# Designing a minibinder for a MarR family regulator

The target is a MarR family winged helix-turn-helix transcriptional regulator from Eubacteriales.

Target sequence: MNNIYSDIYEKLSTLQWIMKRHQMFCQAESGPFADTSRGQGRILAMLKIQPKIATKELAYLLGIRQQSLNELLNKMEKNGYVERKPSENDKRVMIVHLTEKGKQVQQPKTDYQNIFNCLLPEIATNVAIFRSYY

Starting binder sequence: SGIEKVAELLKERGKTDPTLRRVYRIFSGAYRDILRLKKRDPRAARDFARTLMLIAVGLHWYVMNN

Folding the sequences together gives this model.
Amino acid sequence: MNNIYSDIYEKLSTLQWIMKRHQMFCQAESGPFADTSRGQGRILAMLKIQPKIATKELAYLLGIRQQSLNELLNKMEKNGYVERKPSENDKRVMIVHLTEKGKQVQQPKTDYQNIFNCLLPEIATNVAIFRSYY
Amino acid sequence: SGIEKVAELLKERGKTDPTLRRVYRIFSGAYRDILRLKKRDPRAARDFARTLMLIAVGLHWYVMNN
């Protein structure tokens, strides 16, 4: 008998299988951004679908420590790809904003491949969550 | 939200692509279930949403490049 946890797990697993079967991910390739995209590219790819996000939430989504995220964001802000501003609702909360320059950056396929390669461990993490609740 | 942006892209592409139509239905169903779980178990819902967000980034790439 399925419950909501197993229903979600099955849907997420099915999506992963469909993506693998139909190659809905880019393969790694060499390029001018291959070495520079290790962290910055993942941030940029995330921000392209969620252009405003609290830095703490972004660190959580990427699975990195806040200090590591801040170092990457410093570099990106210097290059004009992002801005950090306090939240209007709580000035102690820092929000990352994707700039127009950042929106226009053409990312190498390796930025997206790196995110997808992290997905397999996330399925294992979701299994652990499922087991801890049942 | 980023998940909702990708769901809209998948819905539009699903009109002409049966595989992406199936992906849209599963993706949006997972999101709906996660939102329902959030009331009952916000920690688990947050972790599932993280996984769905990573899937969303991959699907976004696919839709934009195919």

All structures and binding outcomes here are predictions from computer-modelled interfaces, not measurements.

## 1. F48M and L54Y

In the starting binder, our first incumbent, helix 3 sets Phe48 against target Tyr5, Ile8 and Leu12, and Leu54 against target Leu119. Is F48M with L54Y predicted to be an improvement?

No, the designs are roughly equal, so the incumbent stays. Met48 keeps target Tyr5 and Ile8, while Tyr54 takes over binder Arg50's hydrogen bond to the target's Leu61 backbone. Gains and losses may cancel.

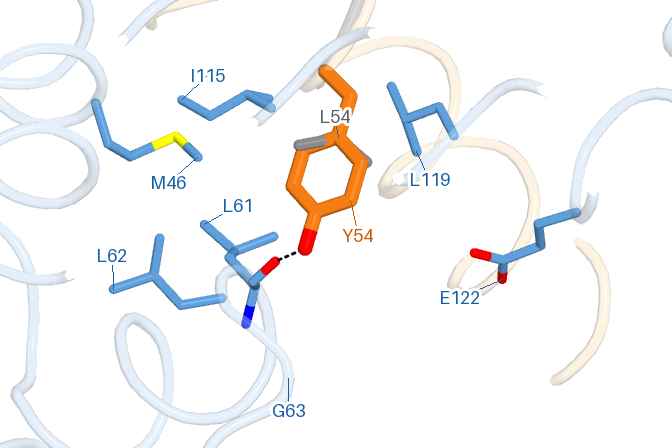
L54Y is shown with the old side chain gray, the new one orange, and target residues including Leu61, Ile115 and Leu119 blue. Only one of the repeated predictions is pictured each time, with dashes for its possible hydrogen bonds; the text counts only contacts that most of the models share.

## 2. D47M and W61F

On binder helix 3, Asp47 hydrogen-bonds to target Tyr60, and Trp61 rests against target Lys109 and Tyr112. With D47M and W61F, does the binder hold on any differently?

Yes, it is predicted to hold on better, and both replacements are kept. Met47 meets target Phe130, while Phe61 retains the tryptophan's partners. Trading a charge for nonpolar packing at position 47 may help, though neither replacement is tested alone.

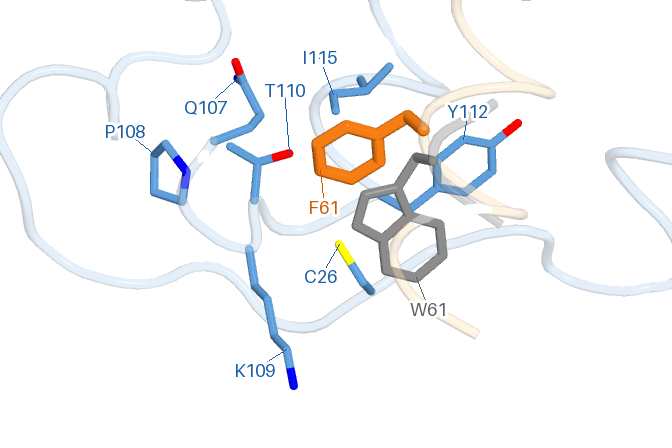
W61F appears beside target Lys109, Tyr112 and Ile115.

## 3. S1Q, F48Y, L52F and L54V

Binder Ser1 grazes target Ile49, binder Phe48 and Leu52 share target Leu12, and binder Leu54 touches target Leu119, Glu122 and Ile123. True or false: S1Q, F48Y, L52F and L54V change binding very little?

False; predicted binding deteriorates. Tyr48 hydrogen-bonds to the target's Tyr5 backbone, but Val54 shifts to target Tyr112 and Ile115, and binder Lys5 and Arg46 lose polar contacts. Reshaping helix 3's nonpolar face may change how the binder sits.

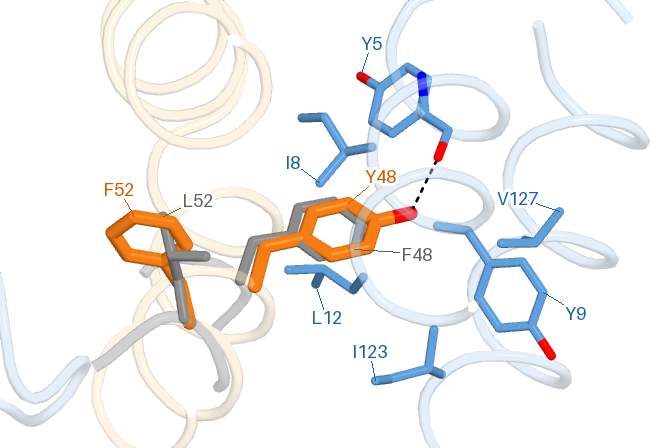
F48Y and L52F appear near target Tyr5, Ile8 and Leu12, with the old binder overlaid on the new pose.

## 4. V23P and L54E

Val23, on binder helix 2, touches target Ile18, while binder Leu54 lies against target Leu119, Glu122 and Ile123. Would a design with V23P and L54E outcompete the incumbent?

No, it is predicted to lose by a wide margin. Pro23 still touches target Ile18, and Glu54 forms a salt bridge with target Arg42. That bridge may not repay the cost of placing a charge among nonpolar residues, and proline may also disturb helix 2.

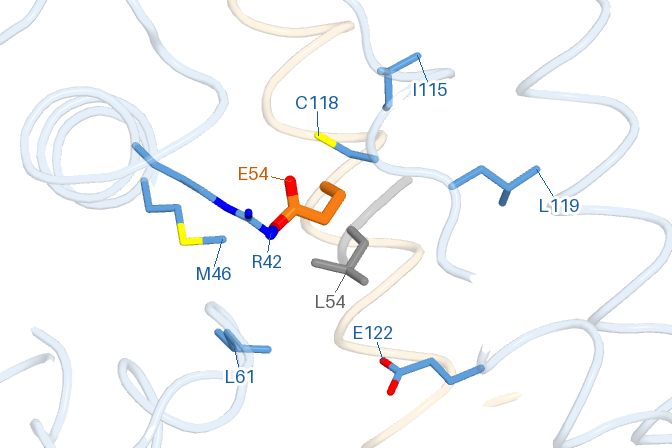
L54E is shown among target Arg42, Leu119 and Glu122.

## 5. K5I, R22A, R46E and R50E

On the binder, Lys5 hydrogen-bonds to the target's Lys48 backbone, Arg22 touches target Ile18, and Arg46 and Arg50 form salt bridges with target Glu57 and Glu122, respectively. Would adopting K5I, R22A, R46E and R50E improve our binder?

No, the prediction is a setback. None of the new residues keeps a stable contact. Reversing the charges at positions 46 and 50 probably turns attraction into repulsion, although the other replacements may share the blame.

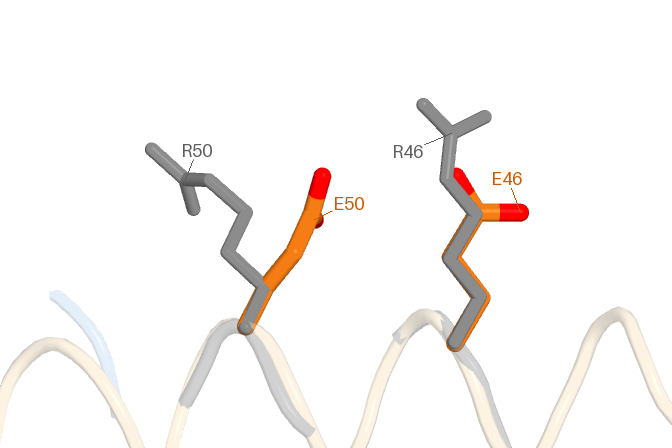
R50E and R46E are shown with the old binder overlaid on the new pose and no target residue near enough to draw.

## 6. I34L and N66Y

Ile34, on binder helix 2, touches target Ile8, while the binder's terminal Asn66 has no regular partner. Do I34L and N66Y leave binding better or worse?

Neither; predicted binding is about equal, and the incumbent stays. Leu34 only brushes target Ile8, while Tyr66 reaches target Lys109. The added contact at the tail may offset looser packing on helix 2.

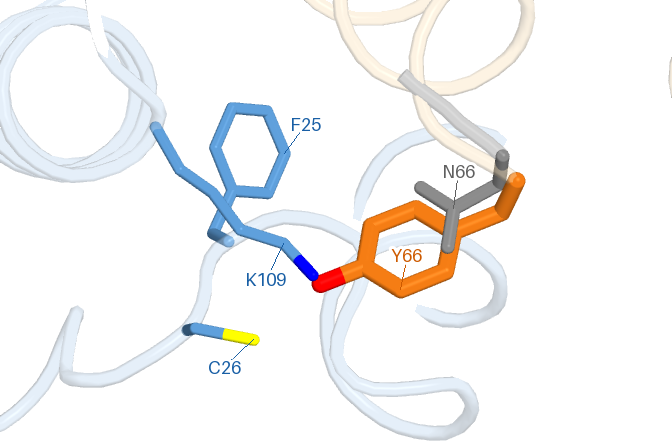
N66Y appears beside target Phe25, Cys26 and Lys109.

## 7. V23T, I26V, R40I and F61W

Along binder helix 2, Val23 touches target Ile18, Ile26 meets target Lys11 and Leu15, and Arg40 grazes target Ile4 and Tyr5. Binder Phe61 lies against target Lys109 and Tyr112. Are V23T, I26V, R40I and F61W predicted to improve on the incumbent?

No, the result is roughly equal, and none is kept. Thr23 makes only light contact and Ile40 nothing lasting, while Val26 adds target Thr14 and Trp61 adds target Met24. These modest changes plausibly balance.

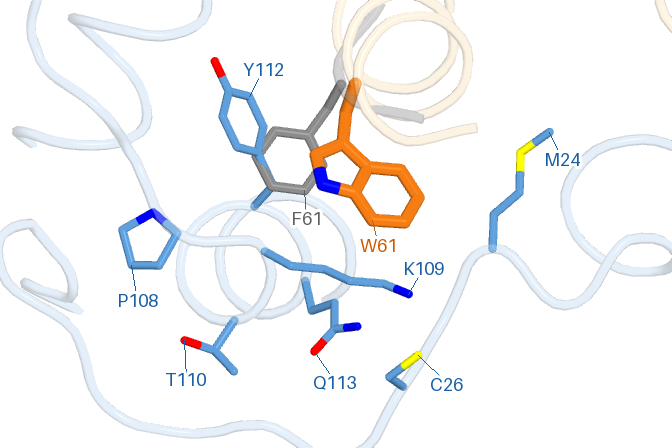
F61W is shown with target Met24, Lys109 and Tyr112.

## 8. D33L, R46A, F48K and F61Y

Binder Asp33 and Arg46 form salt bridges with target Lys11 and Glu57, respectively. Binder Phe48 nestles among target Tyr5, Ile8, Leu12 and Phe130, and binder Phe61 meets target Lys109 and Tyr112. With D33L, R46A, F48K and F61Y, does the binder hold on any differently?

Yes, its predicted hold weakens. Both bridges disappear, Lys48 retains only target Ile8 and Leu12, and Tyr61 keeps the same partners. Lost charge pairing and a lysine in a nonpolar patch are both likely costs.

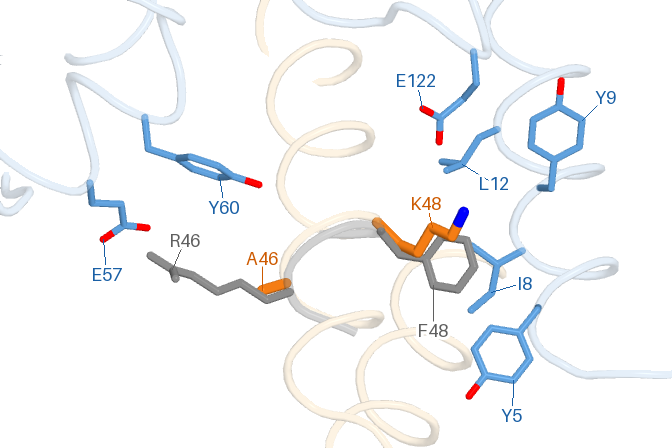
F48K and R46A appear with target Ile8, Leu12, Glu57 and Tyr60.

## 9. F27Q and L59R

Phe27, on binder helix 2, covers target Leu15, and Leu59, on helix 3, covers target Met19. Would a design with F27Q and L59R outcompete the incumbent?

No, it is predicted to lose heavily. The binder cannot be placed reliably on the target, so its new contacts are unknown. Polar and charged side chains here may disrupt a hydrophobic center that supports the interface or the binder's own fold.

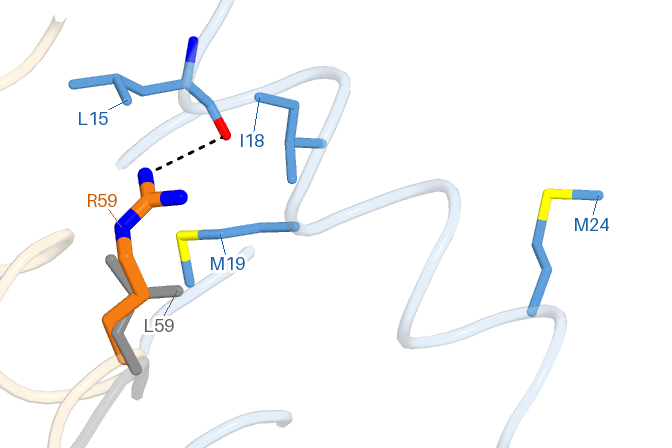
L59R is shown with target Leu15, Ile18, Met19 and Met24.

## 10. I26T and G58P

Binder Ile26 touches target Lys11 and Leu15, while Gly58, on helix 3, skims target Met19, Tyr112 and Leu119. Would adopting I26T and G58P improve our binder?

Yes, an improvement is predicted, and this design becomes the incumbent. Thr26 adds target Thr14, and Pro58 settles against target Met19, Phe116 and Leu119. Proline usually strains a helix, but here its ring may fill space that glycine leaves empty. Either replacement could supply the gain.

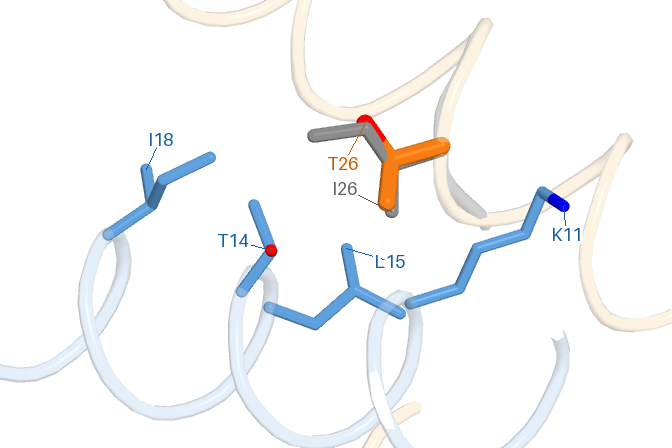
I26T appears beside target Lys11, Thr14 and Leu15.

## 11. A30P and F48Y

Ala30, on binder helix 2, touches target Lys11, and binder Phe48 contacts target Tyr5, Ile8, Leu12 and Phe130. Do A30P and F48Y leave binding better or worse?

Worse, according to the prediction. Pro30 adds target Leu12, but binder Val23 and Thr26 lose contacts, suggesting a distorted helix 2. Tyr48 gains a hydrogen bond to the target's Tyr5 backbone and loses target Phe130, possibly a poor trade.

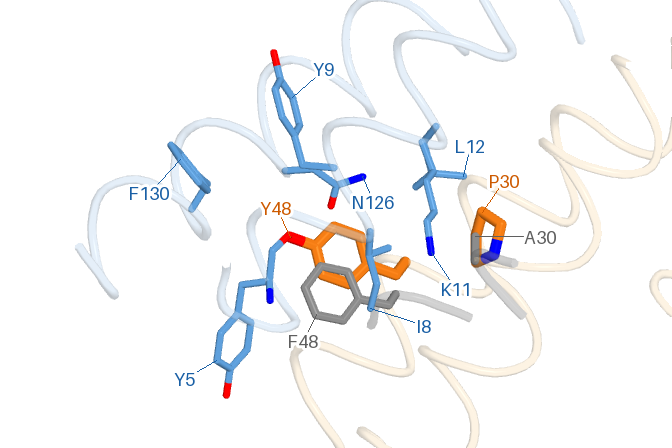
F48Y and A30P are shown with target Tyr5, Lys11, Leu12 and Phe130.

## 12. T19I and F61Y

Thr19, on binder helix 2, touches target His22, and binder Phe61 now sits among target Ala45, Gln107, Tyr112 and Ile115. Is T19I with F61Y predicted to be an improvement?

No, it is a step backward. Ile19 keeps target His22, while Tyr61 only grazes target Cys26, Gln107 and Pro108. In this design the added hydroxyl may displace the ring from its niche, though an effect of T19I cannot be excluded.

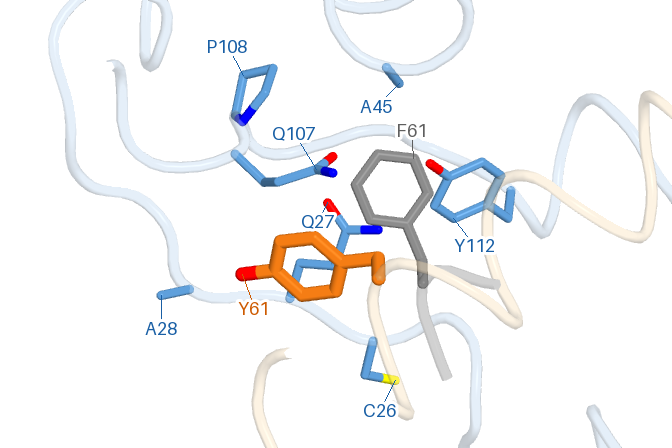
F61Y appears among target Cys26, Ala45, Gln107 and Tyr112.

## 13. V57I and Y62V

On binder helix 3, Val57 contacts target Ala45, Met46 and Leu119, and Tyr62 contacts target Met24. With V57I and Y62V, does the binder hold on any differently?

Yes, its predicted hold is far weaker. Ile57 loses target Ala45, and Val62 touches target Tyr112 instead of Met24. Extra bulk may crowd position 57, while valine probably lacks the reach needed at position 62.

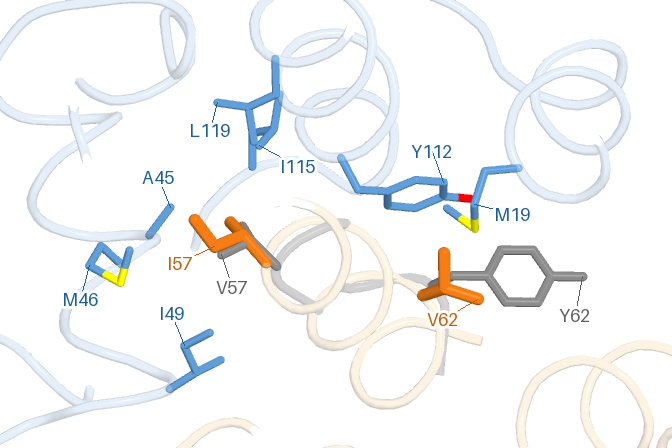
V57I and Y62V are shown with target Ala45, Met46, Tyr112 and Leu119.

## 14. R36W, M47V, L52M and Y62V

Binder Arg36, Met47, Leu52 and Tyr62 touch target Ile4, Phe130, Leu12 and Met24, respectively. True or false: R36W, M47V, L52M and Y62V change binding very little?

False; predicted binding deteriorates sharply. Trp36 and Met52 keep the same partners, but Val47 moves to target Asn126 and Val62 has no lasting contact. The valines are the likelier culprits, being shorter than the residues they replace and not especially suited to helices.

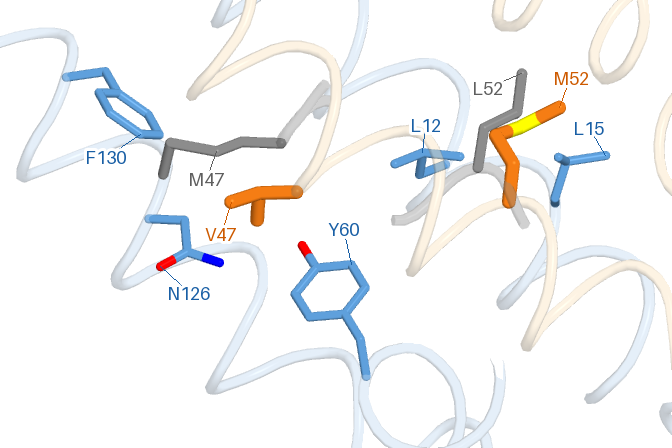
M47V and L52M appear with target Leu12, Asn126 and Phe130.

## 15. V23Y, R40I, F61Y and M64E

On the binder, Val23 touches target Ile18, Arg40 brushes target Ile4, Phe61 contacts target Ala45, Gln107, Tyr112 and Ile115, and Met64 has no regular partner. Would a design with V23Y, R40I, F61Y and M64E outcompete the incumbent?

Yes, it is predicted to, and all four replacements carry forward. Tyr23 keeps target Ile18 and adds packing and a hydrogen bond with target His22. Tyr61 lies against target Met24, Lys109 and Tyr112, while Ile40 and Glu64 make no stable contact. Tyr23 is a plausible contributor, since F61Y also appears in losing designs, but its effect is not isolated.

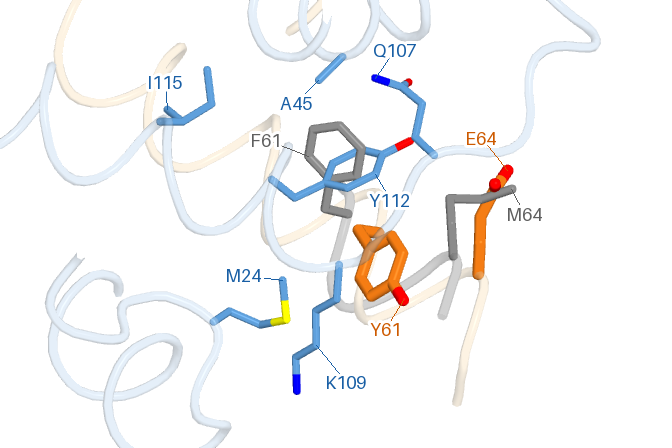
F61Y and M64E are shown with target Met24, Lys109 and Tyr112.

## 16. A30L and T51S

Binder Ala30 touches target Lys11. Thr51, on helix 3, rests on target Leu12 and hydrogen-bonds to target Glu122 and Asn126. Would adopting A30L and T51S improve our binder?

No, a large setback is predicted. Leu30 adds target Ile8 and Leu12, but Ser51 loses the hydrogen bonds and scarcely reaches target Leu12. Threonine's methyl group may orient its hydroxyl, and leucine may wedge the surfaces apart.

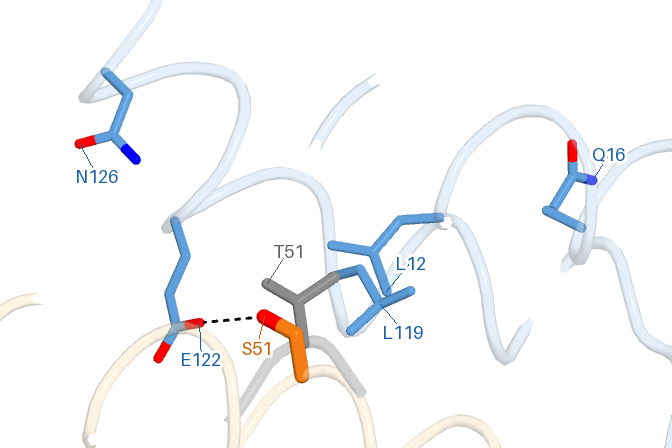
T51S appears beside target Leu12, Glu122 and Asn126.

## 17. Y23I, M47E, P58I and Y61F

Binder Tyr23 hydrogen-bonds to target His22, binder Met47 now touches target Thr125 and Ile129, and binder Pro58 and Tyr61 share target Met24. Do Y23I, M47E, P58I and Y61F leave binding better or worse?

Predicted binding is worse. Ile58 and Phe61 still find packing partners, but Ile23 cannot hydrogen-bond to target His22. Glu47 bonds to target Tyr60 yet lies near target Glu122. The missing histidine bond and repulsion between the glutamates may both matter.

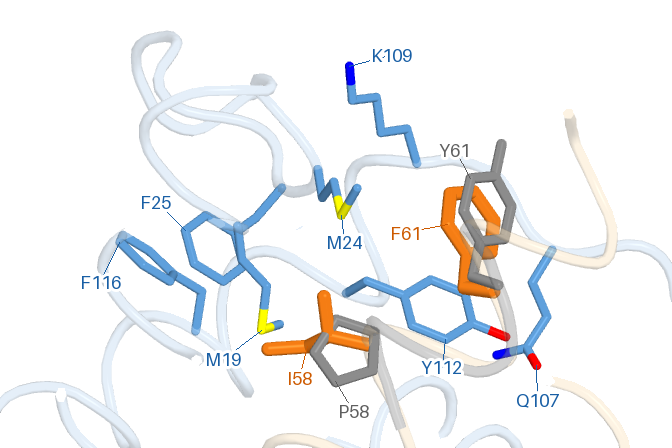
P58I and Y61F are shown with target Met19, Met24, Tyr112 and Phe116.

## 18. K5A, M47E, H60Y and Y61D

On the binder, Lys5 and His60 touch target Ile49, Met47 meets target Thr125 and Ile129, and Tyr61 contacts target Met24, Lys109 and Tyr112. Are K5A, M47E, H60Y and Y61D predicted to improve on the incumbent?

No, they are a step backward. Tyr60 of the binder keeps target Ile49, Glu47 hydrogen-bonds to the target's own Tyr60, and Asp61 forms a salt bridge with target Lys109. These polar gains apparently fail to cover the lost nonpolar packing and binder Lys5's bond to the target's Lys48 backbone.

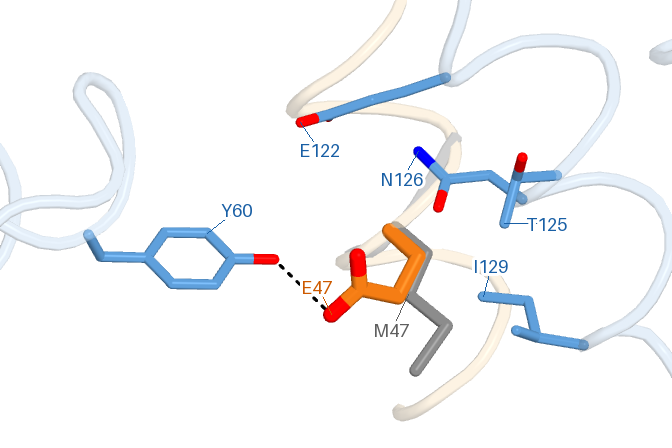
M47E appears among target Tyr60, Glu122, Thr125 and Ile129.

## 19. G29Q, F48L, I55T and Y62F

Binder Gly29 skims target Lys11, binder Phe48 and Ile55 share target Leu12, and binder Tyr62 hydrogen-bonds to target His22. With G29Q, F48L, I55T and Y62F, does the binder hold on any differently?

Yes, it is predicted to hold on far less well. Gln29 rests against target Lys11, but Leu48 and Thr55 leave target Leu12, and neither Phe62 nor binder Tyr23 engages target His22. Weakening the nonpolar core and the histidine contacts together probably explains the drop.

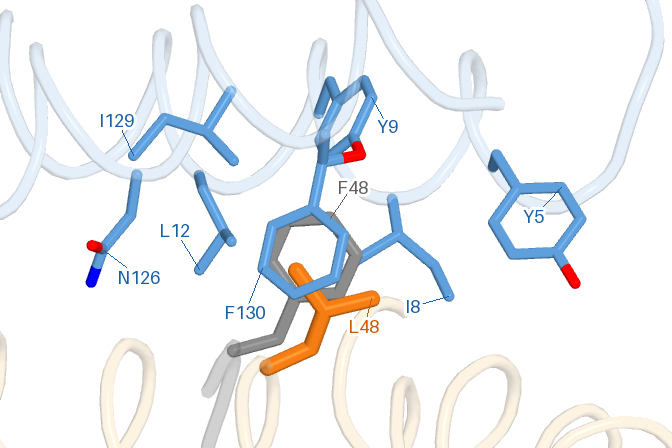
F48L is shown with target Ile8, Leu12 and Phe130.

## What this target wants from a binder

Design 15 is the best overall and is predicted to bind far better than the start. It carries V23Y, I26T, R40I, D47M, G58P, W61Y and M64E.

Final binder sequence: SGIEKVAELLKERGKTDPTLRRYYRTFSGAYRDILRLKKIDPRAARMFARTLMLIAVPLHYYVENN

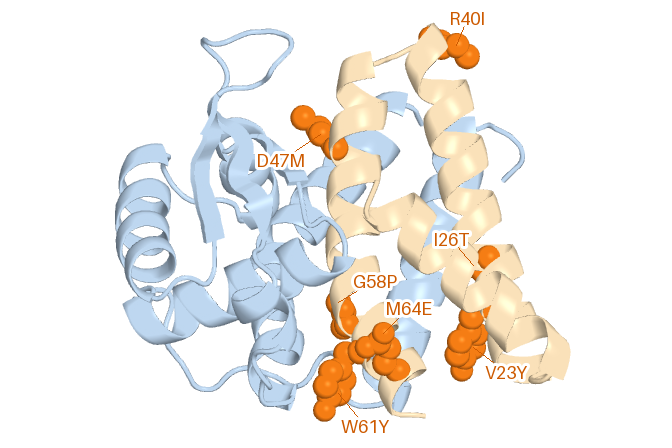
The final complex shows the target in pale blue, the binder in pale orange, and side chains that differ from the start as orange spheres.

Because replacements always come in groups, preferences at single positions are inferences. The predictions favor a nonpolar core, with binder Phe27, Phe48, Leu52, Ile55 and Leu59 covering target Ile8, Leu12, Leu15 and Met19. Beside it, they favor a sizeable uncharged residue at binder position 54, methionine at 47, compact side chains at 30, 57 and 58, and an aromatic ring at 61, where the best choice seems to depend on the surrounding design.

Around that core, the predictions favor specific polar partners: binder Tyr23 and Tyr62 for target His22, binder Thr51 for target Glu122 and Asn126, and binder Lys5 for the target's Lys48 backbone. Binder Asp33, Arg46 and Arg50 complement the charges of target Lys11, Glu57 and Glu122.

The predictions disfavor charges at binder positions 48, 54 and 59, acidic residues at 46, 47 and 50, proline within helix 2, and giving up the tyrosine at 62. They tend to favor preserving nonpolar packing over trading it for a new hydrogen bond or salt bridge.